# Substitutions in an antibody Fv designed against HPr

The target is the phosphocarrier protein HPr: MPEARVILKNPSGLHARPAAVFVQAANGFTADIILQRDGKEANGKSILAVMGLGAKCGTELVIRAEGEDADQALVTLVELVQAGLGEAS

The starting Fv, numbered sequentially along its heavy (H:) and light (L:) chains, is: VH: EVQLVQSGAEVKKPGSSVKVSCKASGGTFRDLYVSWVRQAPGQGLEWMGGIATTIGTANYAQKFQGRVTITADESTSTAYMELSSLRSEDTAVYYCARSYLFSGTLSISWGQGTLVTVSS VL: NFMLTQPHSVSESPGKTVTISCTRSSGDIKLSFVYWYQQRPGSAPTTVIYRNDERPSGVPDRFSGSIDSSSNSASLTISGLKTEDEADYYCQSREPFKGIYVFGGGTKLTVL

This is the structural model for those sequences.
């Protein structure tokens, strides 16, 4: 299962609009998307699960993907996080 | 430091196919994204598609969907782009370019280019 | 898909500063990174800016990049212009939801 580690750099982390940006992107892929934070897991396609991780600015996430388009999903999601999920940092 | 070396120039007839290679040296082939970009004479750069070398899955620009196939062979550190049903407007220089899949990529490297001429 | 619009050409004298714009037609430019490439005639492109504002090793610090969210655009700024800077410059960005890449149309920089 391909995975990548990334650090949230946007002020809001995975809350509100940044979380919606992440979830919207994840839903564009057929691969299963799993977020992990300190042993907690969340379905990356569920806004409630993603926000429930409580991930803040500076939090390290593991993004895992499995499926036919898993590599493309990781490339997209990692870039979104690294670029700040549309929020100024 | 990884260098990209492409196969040599080709002259092709309309209706045929061309397969261009892009060999990476001086580093690992894993965790790379290899793009194929073309440039017709006097024109700008046009992204055709790319491949993530970890699983070997490719994605394509809509314009080329169905005519282009991008593959990678990890054992030889080589990516390939095959374009079928060639037309005269496919005459261009074809470039490969690579980046890392993860953050921390220091640069994007470009191959030297491969001229493909399509003429009858 | 979206478009990246660049001026067709710009010119400026040696020692001066030029800015090349790259305006994204749709979608928020901040959702993905912008890259800038330099291409001299007859040569392969080389990367002069990656990730909006970072320079690869060997690129002079007179090259800088920036993003302006209010105009949904990126800029490449070259200060202290030298005749060797005469080239075509392309911006590139990614469609964040489809994983496709788009180049700007290119800008010919003339150093007079």
């Amino acid at each position: 299962m391909p995975e990548a580690r990334v650090i949230l750099k946007n002020p809001s982390g995975l809350h509100a609009r940044p979380a919606a940006v992440f979830v919207q992107a994840a839903n564009g892929f057929t691969a299963d998307i799993i977020l992990q934070r300190d042993g907690k897991e969340a379905n990356g396609k569920s806004i409630l699960a993603v926000m429930g991780l409580g991930a803040k600015c500076g939090t390290e996430l593991v993004i895992r993907a499995e499926g036919e388009d898993a590599d493309q999903a990781l490339v997209t999601l990692v870039e979104l996080v690294q670029a700040g999920l549309g929020e100024a940092s | 430091e990884v260098q990209l070396v492409q196969s040599g120039a080709e002259v092709k007839k309309p209706g045929s196919s061309v397969k261009v290679s892009c060999k990476a040296s001086g580093g690992t082939f894993r965790d790379l994204y290899v793009s194929w970009v073309r440039q017709a004479p006097g024109q700008g750069l046009e992204w055709m598609g790319g491949i993530a070398t970890t699983i070997g899955t490719a994605n394509y620009a809509q314009k080329f969907q169905g005519r282009v196939t991008i593959t990678a062979d990890e054992s030889t550190s080589t990516a390939y782009m095959e374009l079928s049903s060639l037309r005269s407007e496919d005459t261009a220089v074809y470039y490969c370019a690579r980046s890392y899949l993860f953050s921390g990529t220091l640069s994007i490297s470009w191959g030297q280019g491969t001229l493909v001429t399509v003429s009858s | 898909n979206f478009m990246l619009t660049q001026p067709h050409s710009v010119s400026e004298s040696p020692g001066k500063t030029v800015t090349i714009s790259c305006t994204r037609s749709s979608g928020d430019i901040k959702l993905s990174f912008v890259y800038w490439y330099q291409q001299r005639p007859g040569s392969a492109p080389t990367t002069v800016i990656y990730r909006n504002d970072e320079r690869p090793s060997g690129v002079p610090d007179r090259f800088s990049g920036s993003i302006d969210s209010s105009s949904n655009s990126a800029s490449l700024t070259i200060s202290g212009l030298k005749t060797e800077d005469e080239a075509d410059y392309y911006c590139q960005s990614r469609e964040p939801f489809k994983g496709i890449y788009v180049f700007g149309g290119g800008t010919k920089l003339t150093v007079l």

All structures and binding effects are computational predictions, not experimental measurements.

## 1. L:E54N and L:R94D

L:Glu54 in CDR-L2 has no stable target contact. L:Arg94 in CDR-L3 lies against target Val75 and Thr76, hydrogen-bonds to Thr76 and forms a salt bridge with Glu79. Predicted binding after these substitutions is far worse than that of the starting design, which remains the baseline.

The variant cannot be placed reliably on HPr. Aspartate probably replaces attraction to Glu79 with repulsion, although its effect is not separated from that of L:E54N.

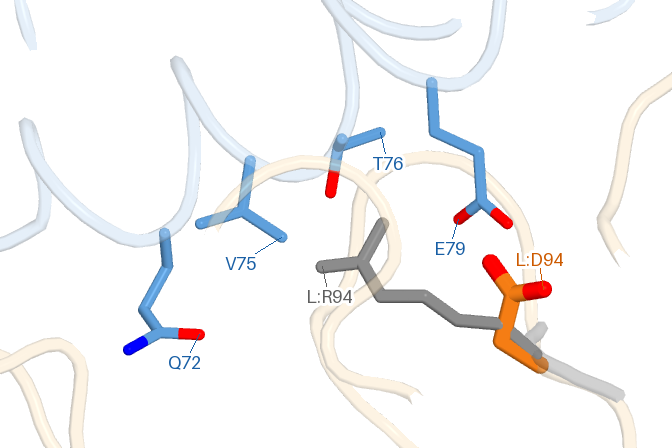
L:R94D is overlaid on the baseline pose near target Val75, Thr76 and Glu79, with the old side chain gray, the new one orange and target residues blue. These views use one predicted model apiece and draw its polar contacts as dashes; the text goes by what most predictions agree on, which may be fewer bonds.

## 2. L:R94Q and L:F97L

Both substitutions fall in CDR-L3, where L:Arg94 pairs with target Glu79 and L:Phe97 rests on Gln24 and Ala25 of another helix. When they are introduced into the baseline, modelled binding declines sharply, and neither is kept.

No dependable binding orientation emerges. Glutamine can hydrogen-bond but cannot form a salt bridge, and leucine offers less surface than phenylalanine. Either change could contribute.

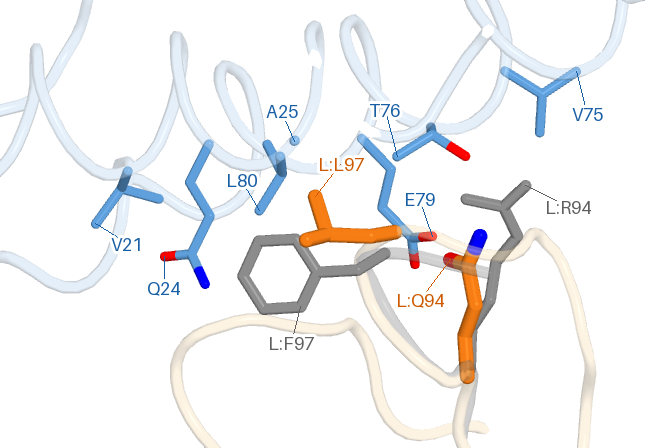
L:R94Q and L:F97L are overlaid on the baseline pose near target Gln24, Ala25, Thr76 and Glu79.

## 3. H:F102S and L:F97G

H:Phe102 in CDR-H3 contacts Ala4 on a target strand, while L:Phe97 covers Gln24 and Ala25. The variant's predicted affinity sinks far below that of the baseline, which is retained.

The complex is too uncertain for contacts to be assigned. Removing both rings probably sacrifices nonpolar burial at two separate patches, and glycine may also loosen CDR-L3.

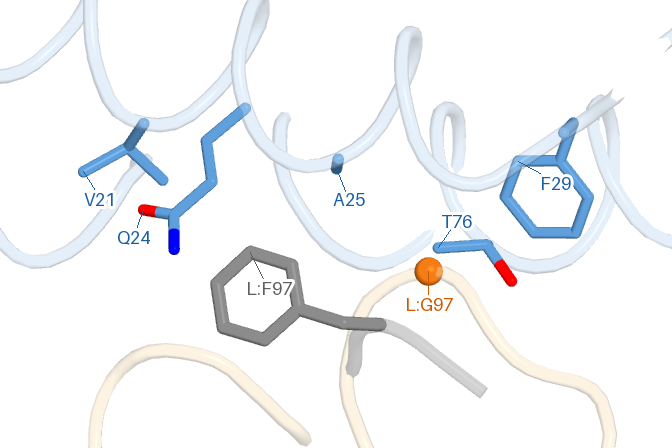
L:F97G is overlaid on the baseline pose near target Gln24, Ala25 and Phe29.

## 4. L:S32M and L:R94Y

L:Ser32 in CDR-L1 only grazes target Glu79, the salt-bridge partner of L:Arg94. With these substitutions, the binder is predicted to bind much less tightly, so the baseline stands.

The Fv has no well-defined position on the target. Tyrosine offers bulk and a hydroxyl but no positive charge, so the missing salt bridge is again a plausible cause. A contribution from methionine cannot be excluded.

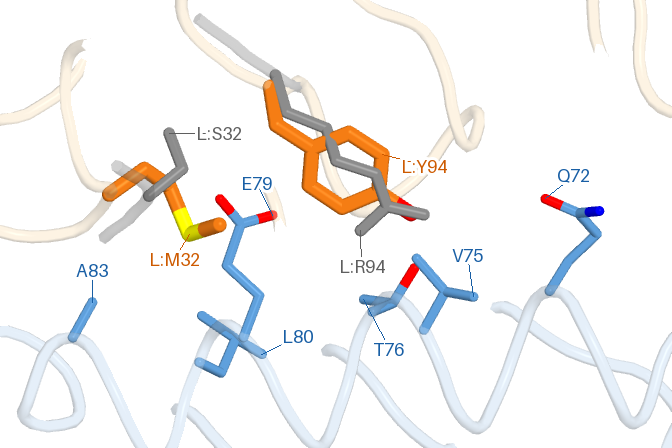
L:S32M and L:R94Y are overlaid on the baseline pose near target Thr76, Glu79 and Leu80.

## 5. H:F102E and L:K30V

H:Phe102 touches target Ala4, and L:Lys30 in CDR-L1 lies against Gly86 in a target loop. Computed affinity for this pair is severely compromised, and the pair is dropped.

New contacts cannot be read with confidence. Glutamate would bring a charge to a nonpolar contact, where shedding water is costly, though the valine may share responsibility.

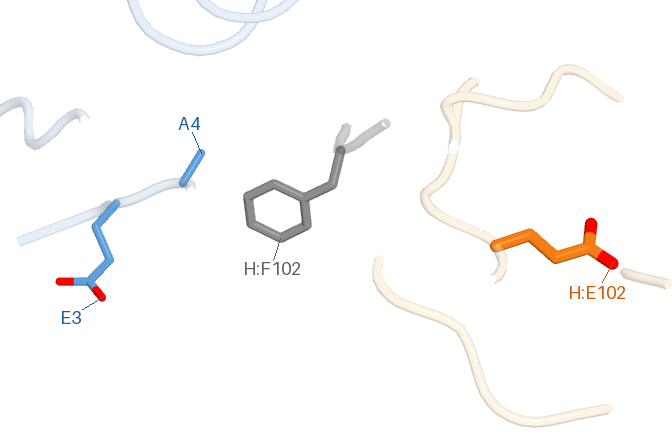
H:F102E is overlaid on the baseline pose near target Glu3 and Ala4.

## 6. H:F102E and H:S103G

The same replacement of H:Phe102, beside target Ala4, now accompanies a change at H:Ser103, which brushes Gln82. The predicted result is a large loss of binding relative to the baseline, which is unchanged.

Placement is again unreliable. Two similar results with different partners point toward H:F102E without isolating it. Repulsion from nearby target Glu3 may add to the cost of losing the ring.

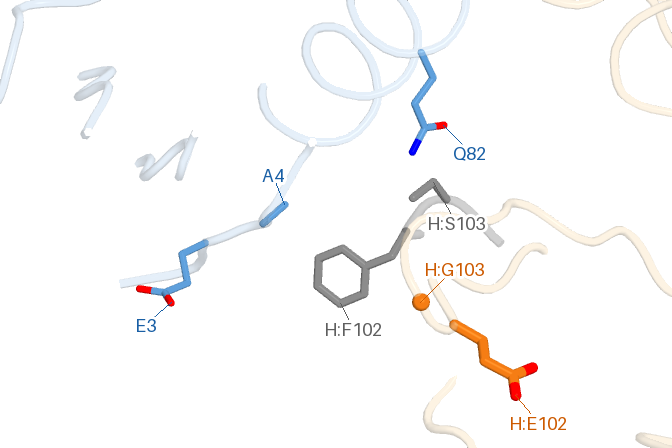
H:F102E and H:S103G are overlaid on the baseline pose near target Glu3, Ala4 and Gln82.

## 7. H:T57S and H:F102T

H:Thr57 in CDR-H2 makes marginal contact with target Glu68 and Asp71, and H:Phe102 meets Ala4. Modelled binding after these substitutions is far worse than that of the baseline, and both are discarded.

The variant adopts no convincing pose. Serine, glutamate and threonine at H:102 have each accompanied a large loss, which suggests a need for a large hydrophobic side chain rather than an effect of charge alone.

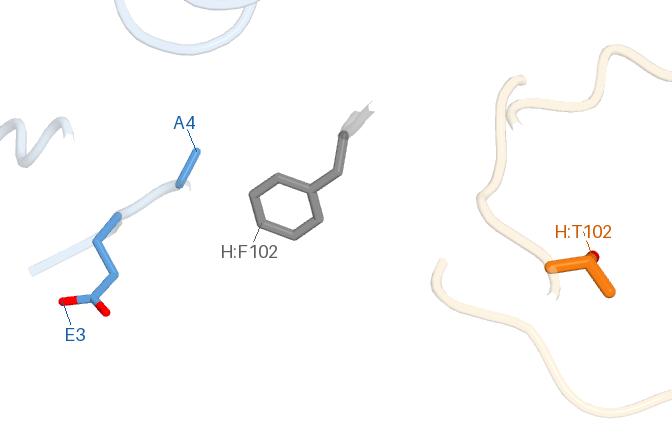
H:F102T is overlaid on the baseline pose near target Glu3 and Ala4.

## 8. H:I55N and L:L31H

H:Ile55 in CDR-H2 sits against target Pro2 and Asp71, with a backbone hydrogen bond to the latter. L:Leu31 in CDR-L1 contacts target Leu80. When the pair is introduced, predicted binding declines, and the baseline is kept.

The resulting interface is uncertain. Both substitutions exchange an aliphatic side chain for a more polar one, which probably weakens hydrophobic contact with Pro2, Leu80 or both.

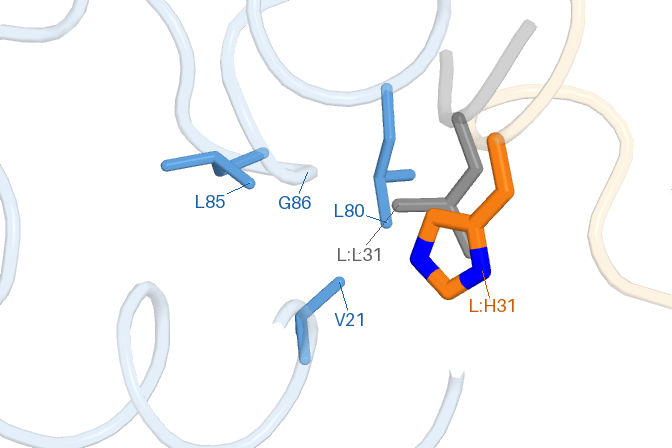
L:L31H is shown with target Val21, Leu80, Leu85 and Gly86.

## 9. H:G56E and L:F97N

H:Gly56 in CDR-H2 lies just within reach of target Asp71, while L:Phe97 rests on Gln24 and Ala25. The variant's computed affinity falls below that of the baseline, and it is not carried forward.

H:Glu56 makes no persistent contact, and L:Asn97 only skims target Ala25, Phe29 and Thr76. The small amide apparently cannot replace the ring's packing. An added negative charge near Asp71 may also be unfavorable.

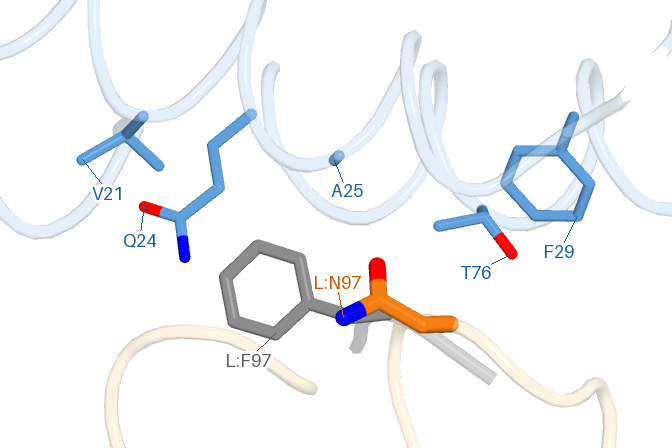
L:F97N is shown with target Gln24, Ala25, Phe29 and Thr76.

## 10. H:I55F and L:S32F

H:Ile55 contacts target Pro2 and Asp71, whereas L:Ser32 scarcely reaches Glu79. With phenylalanine at both positions, the binder is predicted to bind more tightly, and this design becomes the baseline.

H:Phe55 retains Pro2 and Asp71 and adds Leu74, though its backbone hydrogen bond is lost. L:Phe32 spreads across target Thr76, Glu79 and Leu80. Elsewhere, H:Thr57 gains a hydrogen bond to Asp71, H:Ala52 loses contact with that residue, and L:Arg94 settles against Glu79. Fuller coverage of this helix probably explains the gain, but neither ring can be credited alone.

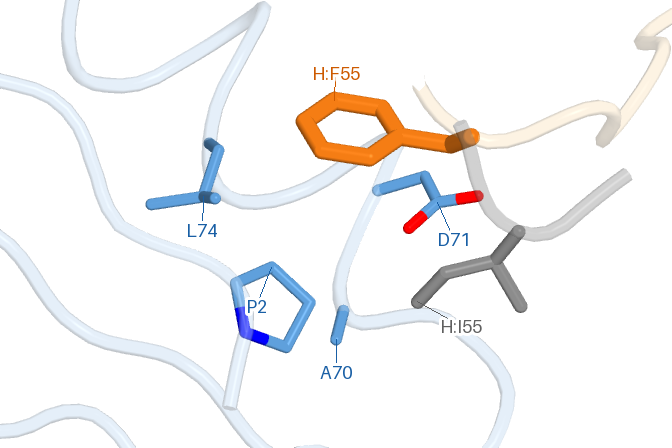
H:I55F is shown with target Pro2, Asp71 and Leu74.

## 11. L:F32D and L:F97Y

In the new baseline, L:Phe32 covers target Thr76, Glu79 and Leu80, and L:Phe97 lies against Ala25, Gly28 and Phe29. Predicted affinity for this pair is strongly compromised, so both phenylalanines stay.

No trustworthy arrangement of the complex results. Aspartate would remove aromatic packing and put a negative charge beside Glu79. Tyrosine preserves the ring, but its hydroxyl may fit poorly against a largely nonpolar patch.

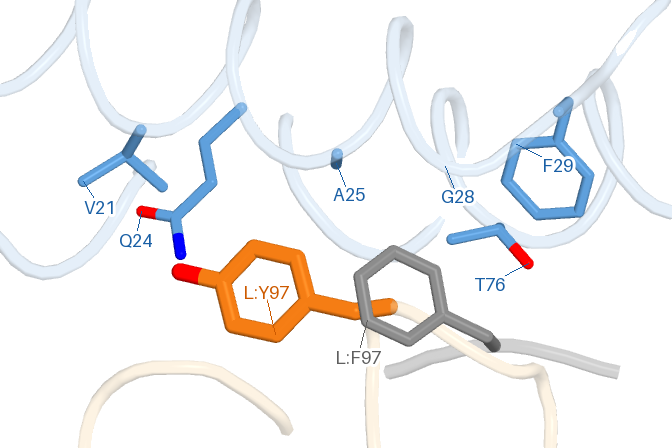
L:F97Y is shown with target Ala25, Gly28 and Phe29.

## 12. L:L31M and L:R94Y

L:Leu31 touches target Leu80, while L:Arg94 hydrogen-bonds to Thr76 and pairs with Glu79. The modelled result is a large loss of binding relative to the baseline, and neither substitution is retained.

The variant's contacts are unresolved. Methionine is a fairly conservative replacement for leucine, and every design lacking L:Arg94 has fared much worse, so loss of the arginine is the likelier cause.

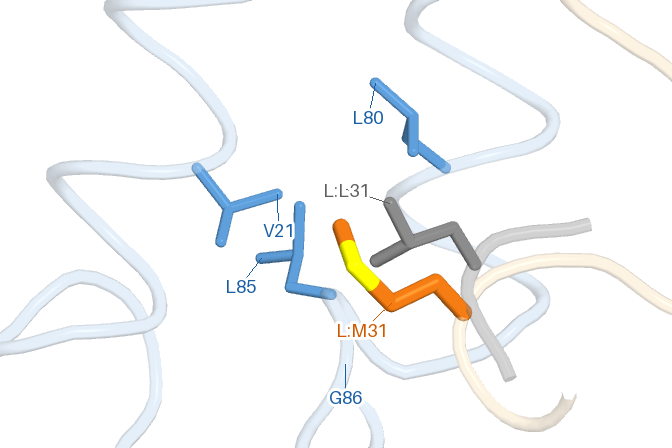
L:L31M is overlaid on the baseline pose near target Val21, Leu80 and Leu85.

## 13. H:G104E and L:K30G

H:Gly104 in CDR-H3 has no lasting target contact. L:Lys30 lies against target Gly86 and, in this baseline, hydrogen-bonds to its backbone. Predicted binding after these substitutions is better than that of the baseline, and both are carried forward.

H:Glu104 forms a salt bridge with target Lys9 and leans on Gln82, while L:Gly30 keeps only faint contact with Ala83 and Gly86. The new charge pair plausibly outweighs the lost hydrogen bond, although the two effects are not separated.

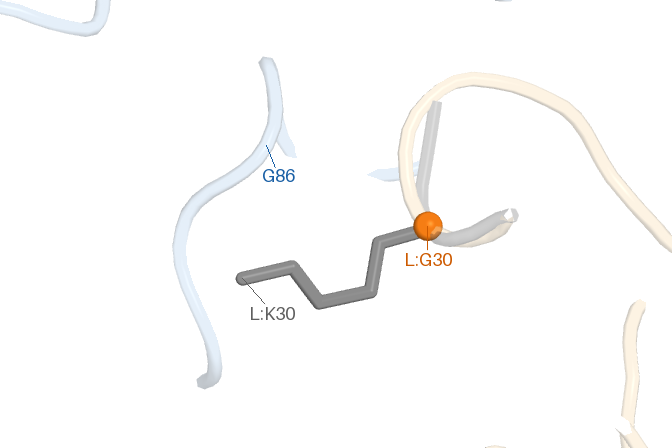
L:K30G is shown with target Gly86.

## 14. L:F33P and L:P96S

L:Phe33 in CDR-L1 contacts target Glu79, Gln82 and Ala83 and makes a backbone hydrogen bond to Glu79. L:Pro96 in CDR-L3 makes one to Thr76. When the pair is introduced, computed binding declines steeply, and the baseline stands.

The Fv cannot be positioned with confidence. Proline at L:33 lacks both the aromatic ring and a backbone amide hydrogen, so it probably disrupts packing and hydrogen bonding together. Serine at L:96 may also make its loop more flexible.

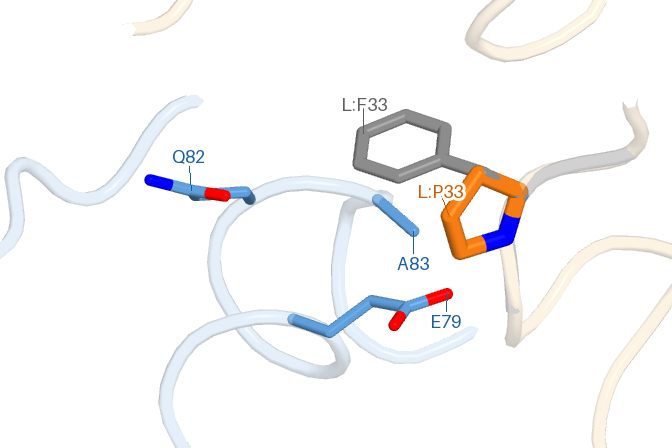
L:F33P is overlaid on the baseline pose near target Glu79, Gln82 and Ala83.

## 15. L:G99L and L:Y101R

In CDR-L3, L:Gly99 makes only glancing contact with target Gln72, as does L:Tyr101 with Glu79. The variant's predicted affinity rises far above that of the baseline, and both substitutions are kept.

L:Leu99 fits against target Gln72 and Val75, and H:Leu101 and H:Phe102 now also reach Val75. H:Asn59 loses its packing against Gln72, and L:Pro96 its hydrogen bond to Thr76. A hydrophobic cluster around Val75 is a likely source of the gain. L:Arg101 has no stable target contact, so the contacts do not explain any part it plays.

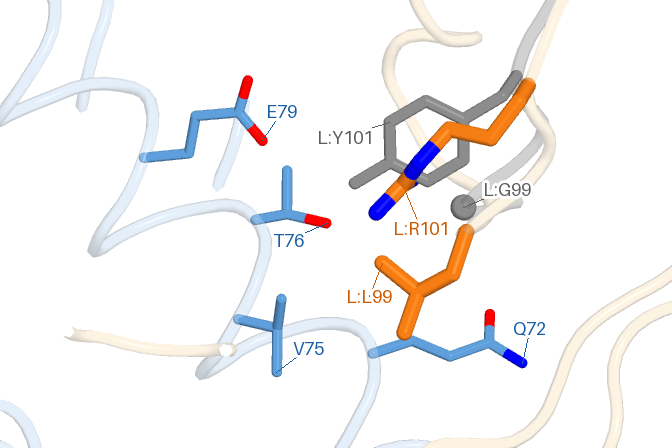
L:G99L and L:Y101R are shown with target Gln72, Val75, Thr76 and Glu79.

## The best design and what the predictions favor

Design 15 ranks highest, with a confidently modelled interface and far better predicted binding than the starting Fv. It carries H:I55F, H:G104E, L:K30G, L:S32F, L:G99L and L:Y101R.

Its sequence is: VH: EVQLVQSGAEVKKPGSSVKVSCKASGGTFRDLYVSWVRQAPGQGLEWMGGIATTFGTANYAQKFQGRVTITADESTSTAYMELSSLRSEDTAVYYCARSYLFSETLSISWGQGTLVTVSS VL: NFMLTQPHSVSESPGKTVTISCTRSSGDIGLFFVYWYQQRPGSAPTTVIYRNDERPSGVPDRFSGSIDSSSNSASLTISGLKTEDEADYYCQSREPFKLIRVFGGGTKLTVL

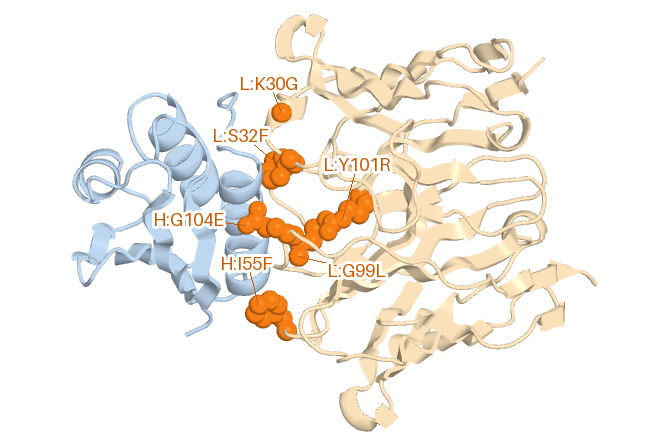
The final complex is shown with the target pale blue, the binder pale orange and side chains that differ from the start as orange spheres.

The predictions favor a binder that covers the HPr helix from Asp71 to Ala83 with large nonpolar side chains. H:Phe55 meets Asp71, while L:Leu99, H:Leu101 and H:Phe102 surround Val75, with H:Phe102 also reaching Ala4, Leu74 and Val78. L:Leu31, L:Phe32 and L:Phe33 cover the stretch from Thr76 to Ala83, and L:Phe97 extends the interface to Ala25, Gly28 and Phe29.

They also favor complementary charges, with arginine at L:94 for target Glu79 and glutamate at H:104 for Lys9. Hydrogen bonds link H:Thr57 to Asp71, H:Asn59 to Gln72, L:Arg94 to Thr76 and L:Arg51 to Gln82. The lysine at L:30 appears dispensable.

Because all substitutions come in pairs, preferences at single positions remain inferences. With that limit, the predictions argue against replacing L:Arg94, putting small or polar residues at H:102, or exchanging the phenylalanine at L:97. They likewise disfavor polar residues at H:55 and L:31, an acidic residue at L:32 beside target Glu79, and proline at L:33.